# A nanobody against a bacterial CENP-V/GFA domain-containing protein

Target sequence: MKLEGGCYCGNVRYVAEGDPAMKAQCHCRECQYITGGSPNMFMLMPSSGFRYTKGEPKQFSRSDLDNPVTREFCPNCGTHLLTRRPGLPPVIIKIGTLDDPAQFGEPQMAIFTVDKQSFHQIPQGVPAFERLPPRA

Starting nanobody, numbered sequentially along the chain: QVQLVESGGGLVQPGGRLRLSCAASGFDFNIYSIQWYRQSPGTERELVAAILMFAPYTDYGDSVKGRFTISRDNAKTTVYLEMNSLKPEDTATYYCSAFDLDDQYWGRGTQVTVSS

Predicted complex (target, then binder):
């Protein structure tokens, strides 16, 4: 699978190649802050197939946490492109940045539903987990 | 308290094989990744292999790709490292490490020695 995408203003672009390790929606509170209140729809893509092809993102990690994620976003328009999590080799691509978001298809699961808001929806037939799923 | 216990290390001849085990206990399944690292005297720890606990995804360091295989037991929180075509350069202490949302945990390590 080959994904191409970038930020809203076009200043930062990327390519991601490989098979997605997971496609999911995350309901956690951190994701709600980043998405403006919706679940975060994301794909785990092999980092070996990922590269920025235009521009450079700005990075942010919370300094008050022991094991923070690193969030990469466009410094001009603020579009959140991806997240990197310590000990998680794939990059976490935000599907709204894809040139063709239909490549996402359907989420395979919904995670962190312990934080789910009443206005969030989980597609019928999609397994839901209060936190991370049990062993796959 | 998360505990990681490595086993399966030992002395083996070049070209041989070993299987390391990492038994994880003392957690509520917030662990999302388990990884093998190794360290030779005078060097920094290097990533050998990684496996996700919630998806069928593995990753390997360049020096072991094609020779080592990481896997996990469906019924247990046990992760394995199958090491084939062992070389003297693979001699190291091998550590199991686990990541949850808050922390990274380490085992005590198991020694692997590859010599003629």
């Amino acid at each position: 699978m080959k994904l191409e995408g970038g930020c809203y203003c076009g200043n930062v672009r990327y390519v991601a190649e490989g098979d997605p390790a997971m496609k999911a929606q995350c309901h956690c509170r951190e994701c709600q802050y980043i998405t403006g209140g919706s679940p975060n729809m994301f794909m785990l893509m092999p980092s070996s197939g990922f590269r920025y092809t235009k521009g450079e993102p700005k990075q942010f990690s919370r300094s008050d946490l022991d094991n923070p994620v690193t969030r990469e976003f466009c410094p001009n328009c603020g579009t959140h492109l991806l997240t990197r999590r310590p000990g998680l080799p794939p990059v976490i691509i935000k599907i709204g940045t894809l040139d063709d978001p239909a490549q996402f298809g359907e989420p395979q699961m919904a995670i962190f539903t312990v934080d789910k808001q009443s206005f969030h929806q989980i597609p019928q037939g999609v397994p839901a987990f209060e936190r991370l799923p049990p062993r796959a | 308290q998360v505990q990681l216990v490595e086993s399966g290390g030992g002395l083996v001849q070049p070209g041989g094989r070993l299987r390391l085990s990492c038994a994880a206990s003392g957690f509520d399944f917030n662990i999302y990744s388990i990884q093998w690292y190794r360290q030779s005297p005078g060097t920094e720890r290097e990533l050998v292999a990684a496996i996700l606990m919630f998806a069928p995804y593995t990753d390997y360091g360049d020096s072991v790709k094609g020779r080592f295989t990481i896997s996990r037991d469906n019924a247990k929180t046990t992760v394995y490292l199958e090491m084939n075509s062992l070389k003297p350069e693979d001699t190291a202490t091998y550590y199991c490490s686990a990541f949850d949302l808050d922390d990274q945990y380490w085992g005590r390590g198991t020694q692997v020695t590859v010599s003629s």

All structures and effects described here come from computation, and none has been measured experimentally.

## CDR1 and CDR3 at the target's loops

The first mutant, Asp28Thr in the nanobody's CDR1, is predicted to strengthen binding. Asp28 has no lasting contact, whereas the backbone of Thr28 hydrogen-bonds to the target's Arg135. The substitution may work by adjusting how the loop sits. This mutant becomes the parent sequence, on which further substitutions are made.

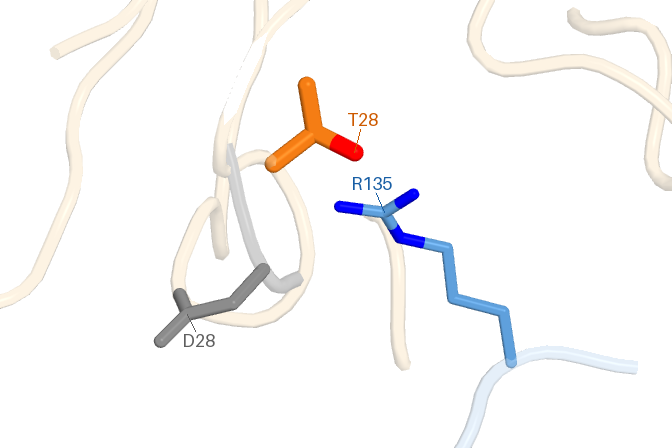
Asp28Thr by the target's Arg135, with the old binder overlaid on the new pose; old side chains are gray, new ones orange and target residues blue. Each close-up shows one of several predicted models, with close polar atoms joined by dashes; the description keeps to bonds found in a majority of the models.

With Tyr32Phe in CDR1 and Phe99Tyr in CDR3, predicted binding is essentially unchanged. Without its hydroxyl, residue 32 loses hydrogen bonds to the target's Asn67 and Pro86 backbone, but adds Gly87 and Leu132 to its packing against Arg85 and Leu88. Tyr99 rests on the target's Pro86 and Gly87, as Phe99 does. Neither substitution is kept.

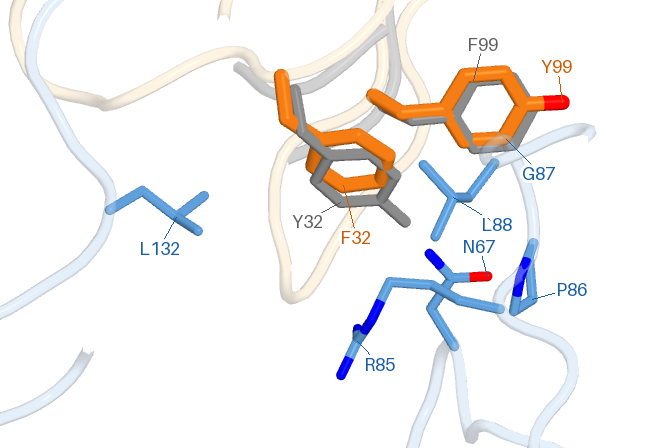
Tyr32Phe and Phe99Tyr with target residues Asn67, Arg85 to Leu88 and Leu132.

Pairing Tyr32Phe with Phe29Glu is predicted to stabilize the complex. Phe32 again trades hydrogen bonds for broader packing, and the nanobody's Leu101 gains packing and a backbone hydrogen bond with the target's Arg85. Glu29, like Phe29, only grazes the target's Arg135, although its negative charge may suit that neighborhood. Their separate contributions are unknown, and both enter the parent sequence.

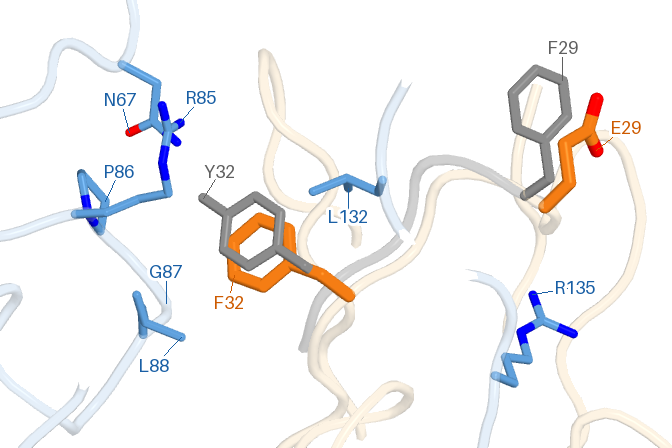
Tyr32Phe and Phe29Glu with the target's Arg85 to Leu88, Leu132 and Arg135.

Gln35Ser in CDR1 together with Phe99Leu greatly reduces predicted binding. Serine appears too short to keep Gln35's hydrogen bond to the target's Gly87 backbone, while Leu99 leaves the target's Pro86 and Gly87 for Arg85 and Leu88. The nanobody shifts, perhaps because two holds on the same loop are disturbed at once.

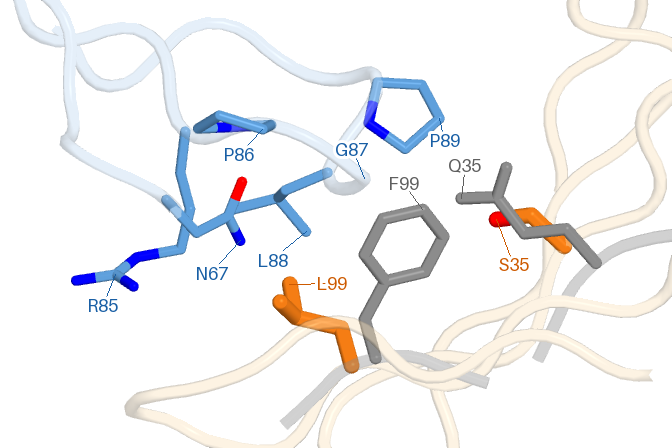
Phe99Leu and Gln35Ser with the target's Asn67 and Arg85 to Pro89.

A mutant with Ile31Glu, Ala55Lys and Asp103Leu, one in each CDR, is predicted to destabilize the complex substantially. Glu31 forms a salt bridge with the target's Arg135, Lys55 hydrogen-bonds to its Ala21 backbone and Gln108, and Leu103 makes no persistent contact. Meanwhile, the nanobody's Thr28, Phe54 and Tyr57 lose contacts with the target's Arg135, Leu44 and Pro46, respectively. New polar bonds need not repay the cost of shedding water and disturbing existing contacts.

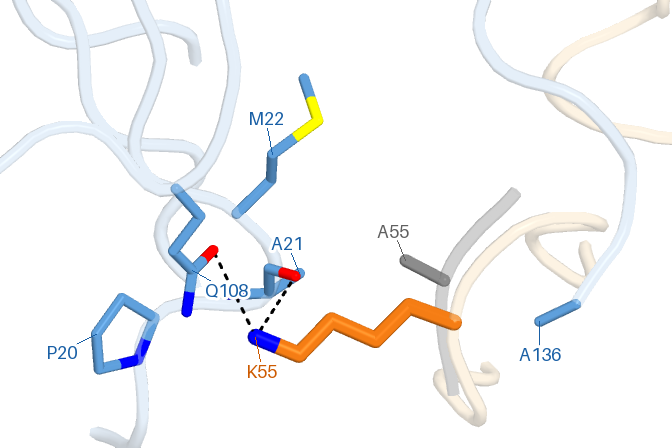
Ala55Lys with the target's Pro20 to Met22, Gln108 and Ala136.

Phe99Lys alone is predicted to weaken binding severely. The ring that covers the target's Pro86 and Gly87 is gone, and no reliable bound arrangement emerges. A flexible, charged chain is probably a poor substitute on this flat patch.

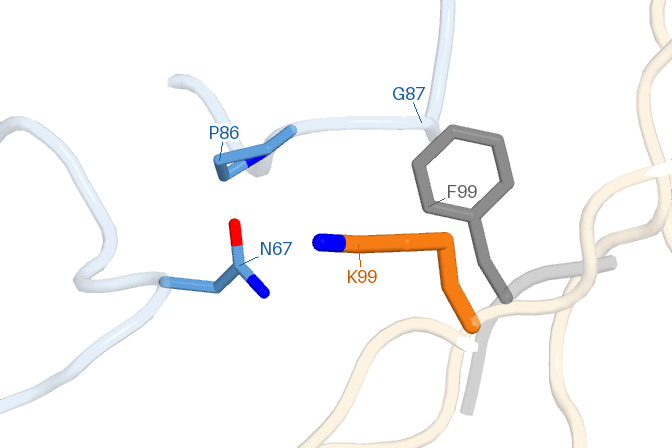
Phe99Lys with the target's Asn67, Pro86 and Gly87.

## Around the target's Pro86 to Pro90 loop

Predicted binding is sharply reduced by Leu52Tyr in CDR2 with Asp103Asn. Residue 52 keeps the target's Leu88 but exchanges Pro90 for Pro89, and the nanobody's Ser33 loses its hydrogen bond to the target's Gly87 backbone. Asn103 sits at the fringe. The bulkier tyrosine may disturb the fit around this loop.

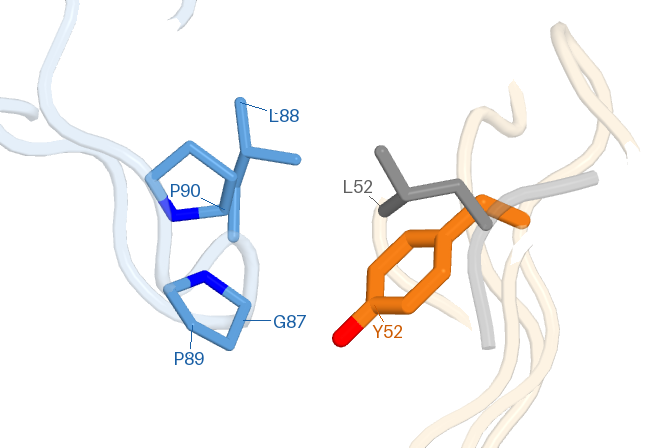
Leu52Tyr with the target's Gly87 to Pro90.

The combination of Ile34Met in CDR1 and Phe99Asn is predicted to weaken binding. Neither residue at 34 makes lasting contact, though an internal effect is possible. Asn99 keeps the target's Gly87 but loses Pro86, suggesting that a small polar group covers too little of the patch.

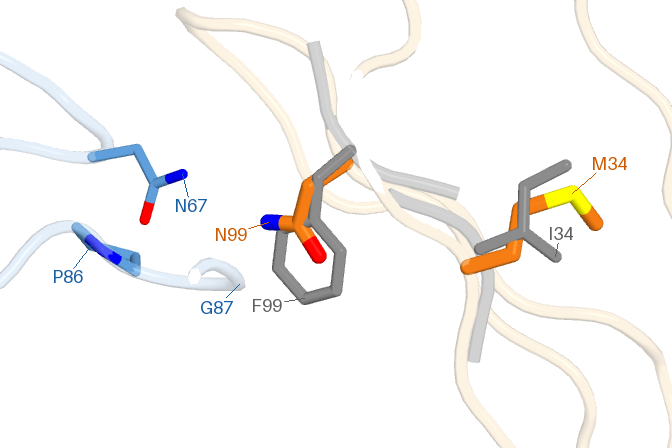
Phe99Asn and Ile34Met with the target's Asn67, Pro86 and Gly87.

Met53Leu in CDR2, Phe99Tyr and Asp103Asn together leave predicted binding about the same. Leu53 preserves packing against the target's Arg135 and a backbone-to-backbone hydrogen bond with Ala136. Tyr99 still covers the target's Pro86 and Gly87, and Asn103 merely brushes Asn67. Each replacement appears to do its predecessor's job, and the parent sequence stays.

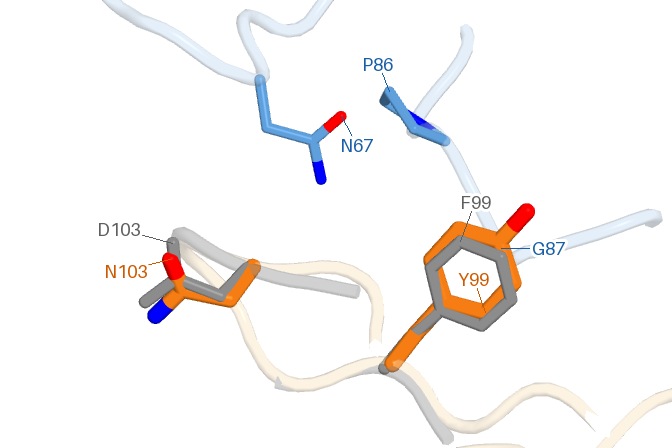
Phe99Tyr and Asp103Asn with the target's Asn67, Pro86 and Gly87.

For Phe32Gly, Tyr57Arg and Asp103Trp, predicted binding is drastically reduced, and the model finds no dependable placement. In the parent sequence, Phe32 lies against the target's Arg85, Gly87, Leu88 and Leu132, and Tyr57 in CDR2 against Ala21, Pro46, Pro89 and Pro90. Removing both rings plausibly costs much nonpolar packing, although Trp103 may also contribute.

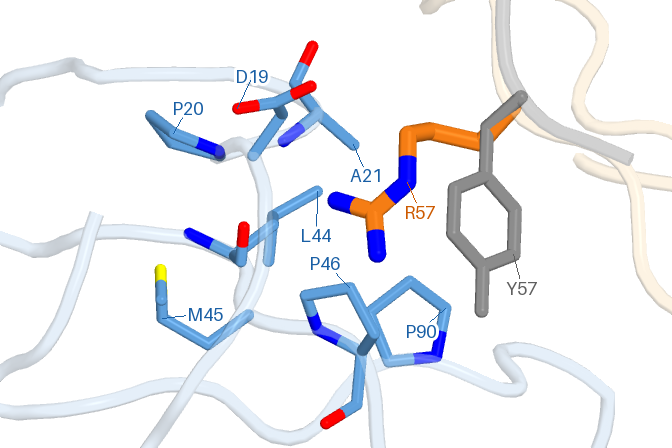
Tyr57Arg, overlaid on the parent's pose, with the target's Ala21, Leu44, Pro46 and Pro90.

## CDR2, the target's tail and the CDR3 edge

Phe54Leu in CDR2 with Asp103Thr is predicted to destabilize the complex greatly. Phe54 spans the target's Met22, Leu44 and Pro133, whereas the smaller Leu54 reaches only Leu132 and Pro133. The nanobody's neighboring Met53 also loses its backbone bond to the target's Ala136. Since Thr103 remains peripheral, position 54 is the likelier cause.

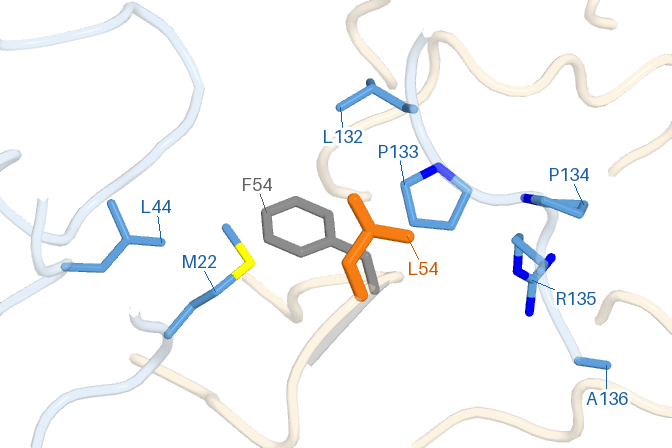
Phe54Leu with the target's Met22, Leu44 and Leu132 to Ala136.

The mutant carrying Met53Trp and Phe99Thr is predicted to bind far more weakly. Trp53 retains the contacts with the target's Arg135 and Ala136, but Thr99, like asparagine before it, holds Gly87 and loses Pro86. The nanobody's Phe32 and Phe54 also lose some packing. This again suggests a need for a ring at 99, though tryptophan's bulk may share responsibility.

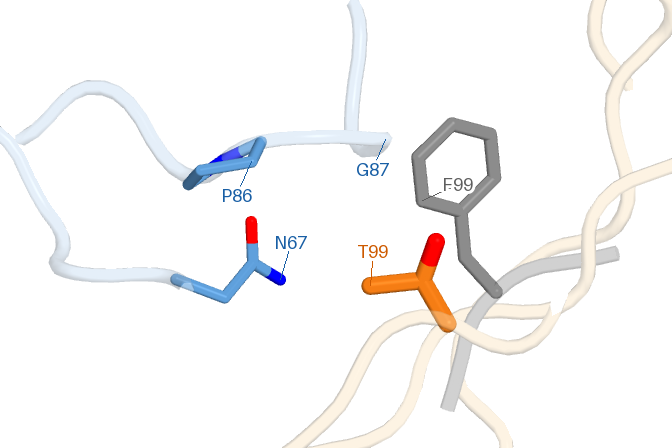
Phe99Thr with the target's Asn67, Pro86 and Gly87.

On its own, Asp103Asn leaves predicted binding effectively unchanged and is not kept. Both side chains only skim the target's Asn67, so the charge seems to matter little. This points to Leu52Tyr as the cause of the loss when the two were paired.

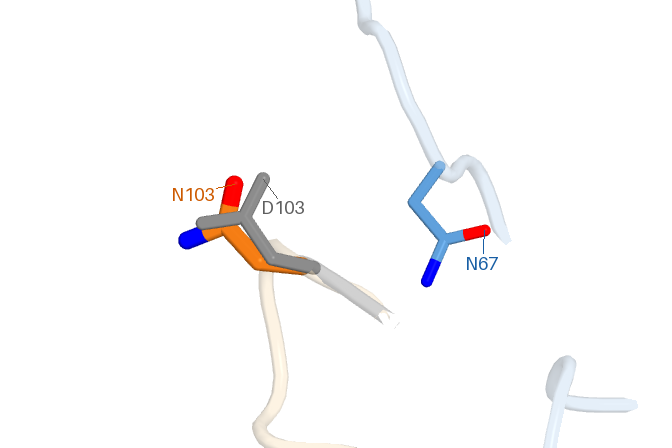
Asp103Asn with the target's Asn67.

Phe54Tyr, accompanied by Asp102Tyr in CDR3, reduces predicted binding. Tyr54 leaves the target's Met22 and Leu44 and lies along its C-terminal tail, from Leu132 to Arg135. Residue 102 stays marginal, near the target's Asn67. The added hydroxyl may fit poorly in the nonpolar site that Phe54 occupies.

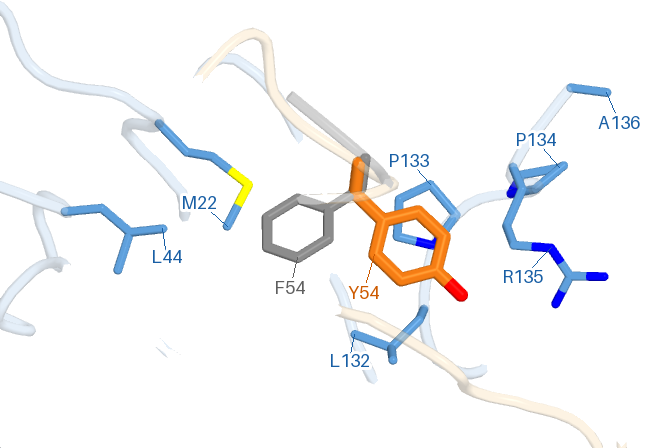
Phe54Tyr with the target's Met22, Leu44 and Leu132 to Ala136.

Together, Thr28Ile, Leu52Arg and Tyr57Ile are predicted to weaken binding severely, leaving no trustworthy model of the complex. Isoleucine cannot reproduce the side-chain hydrogen bond that Thr28 makes to the target's Arg135 in the parent sequence. Arg52 brings charge to a position facing the target's Leu88 and Pro90, and Ile57 removes a ring from a proline-rich surface. Any of these could be responsible.

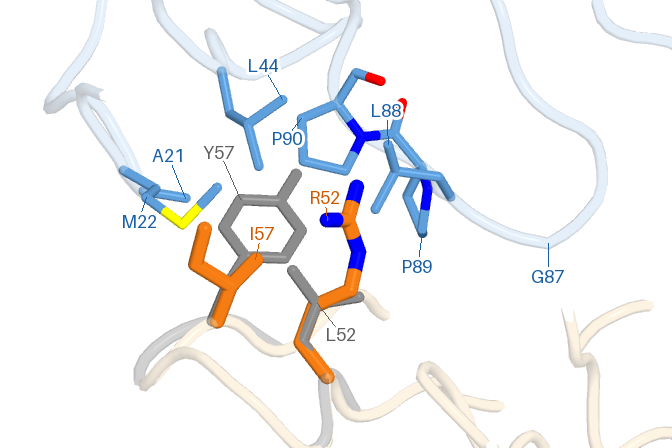
Leu52Arg and Tyr57Ile, overlaid on the parent's pose, with the target's Ala21 and Gly87 to Pro90.

With Asn30Trp in CDR1 and Met53Leu and Ala55Val in CDR2, predicted binding is improved. Asn30 and Ala55 hardly reach the target, whereas Trp30 lies against its Arg131 and Val55 against its Met22. Leu53 loses packing with the target's Arg135 but keeps the backbone bond to Ala136. Met53Leu appeared in an earlier neutral mutant, so the added packing at 30 and 55 is the likelier source of the gain. All three join the parent sequence.

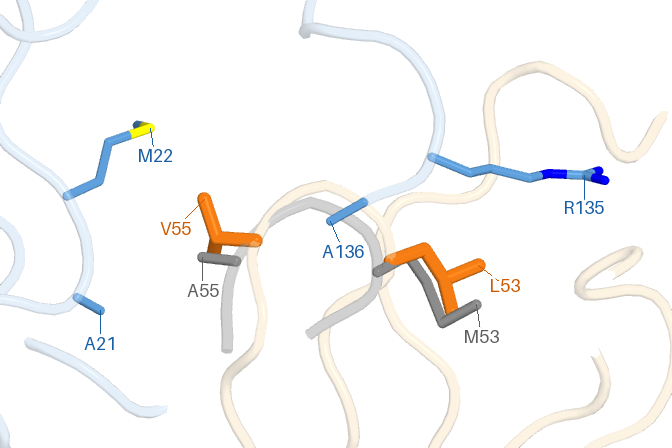
Met53Leu and Ala55Val with the target's Ala21, Met22, Arg135 and Ala136.

Leu53Met, Phe54Leu and Val55Tyr together are predicted to destabilize the complex considerably. Tyr55 reaches the target's Ala21, Met22 and Leu44, but Leu54 loses Leu44, Leu88 and Leu132, and Met53 lacks the bond to Ala136. The nanobody's Trp30 also moves off the target's Arg131. A ring at 55 apparently cannot replace the one at 54.

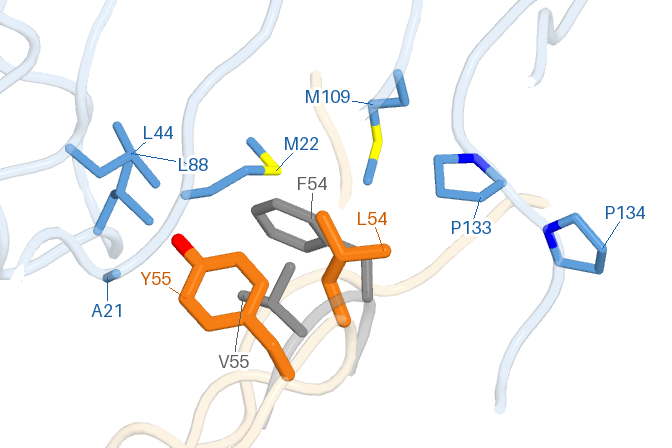
Phe54Leu and Val55Tyr with the target's Ala21, Met22, Leu44, Leu88 and Pro133.

## The whole interface

The best design carries Asp28Thr, Phe29Glu, Asn30Trp, Tyr32Phe, Met53Leu and Ala55Val. Its interface is confidently modelled, and its predicted binding is greatly improved over the start.

Final sequence: QVQLVESGGGLVQPGGRLRLSCAASGFTEWIFSIQWYRQSPGTERELVAAILLFVPYTDYGDSVKGRFTISRDNAKTTVYLEMNSLKPEDTATYYCSAFDLDDQYWGRGTQVTVSS

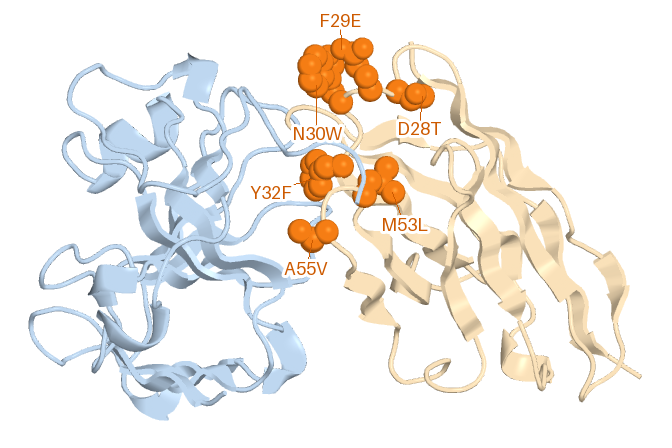
The final complex, with the target pale blue, the nanobody pale orange and substituted side chains as orange spheres.

The predictions favor a nanobody that surrounds the target's Arg85 to Pro90 loop with nonpolar side chains. That means aromatic rings at nanobody positions 32, 57 and 99, with either phenylalanine or tyrosine at 99, and a compact leucine at 52. The nanobody's Ser33 and Gln35 supply hydrogen bonds to the target's Gly87 backbone.

They also favor phenylalanine at nanobody position 54, bridging the target's Met22 and Leu44 to its tail, with leucine or methionine at 53 holding the target's Ala136 through the backbone. At the rim, Thr28 helps on its own, while Glu29, Trp30 and Val55 are supported only in combination. Position 103 accepts aspartate or asparagine equally well.

The predictions argue against small or charged residues at 99, tyrosine at 52, leucine or tyrosine at 54, and new polar contacts that displace existing packing. Most of these warnings rest on mutants with several substitutions, so they are less certain than the one against Phe99Lys.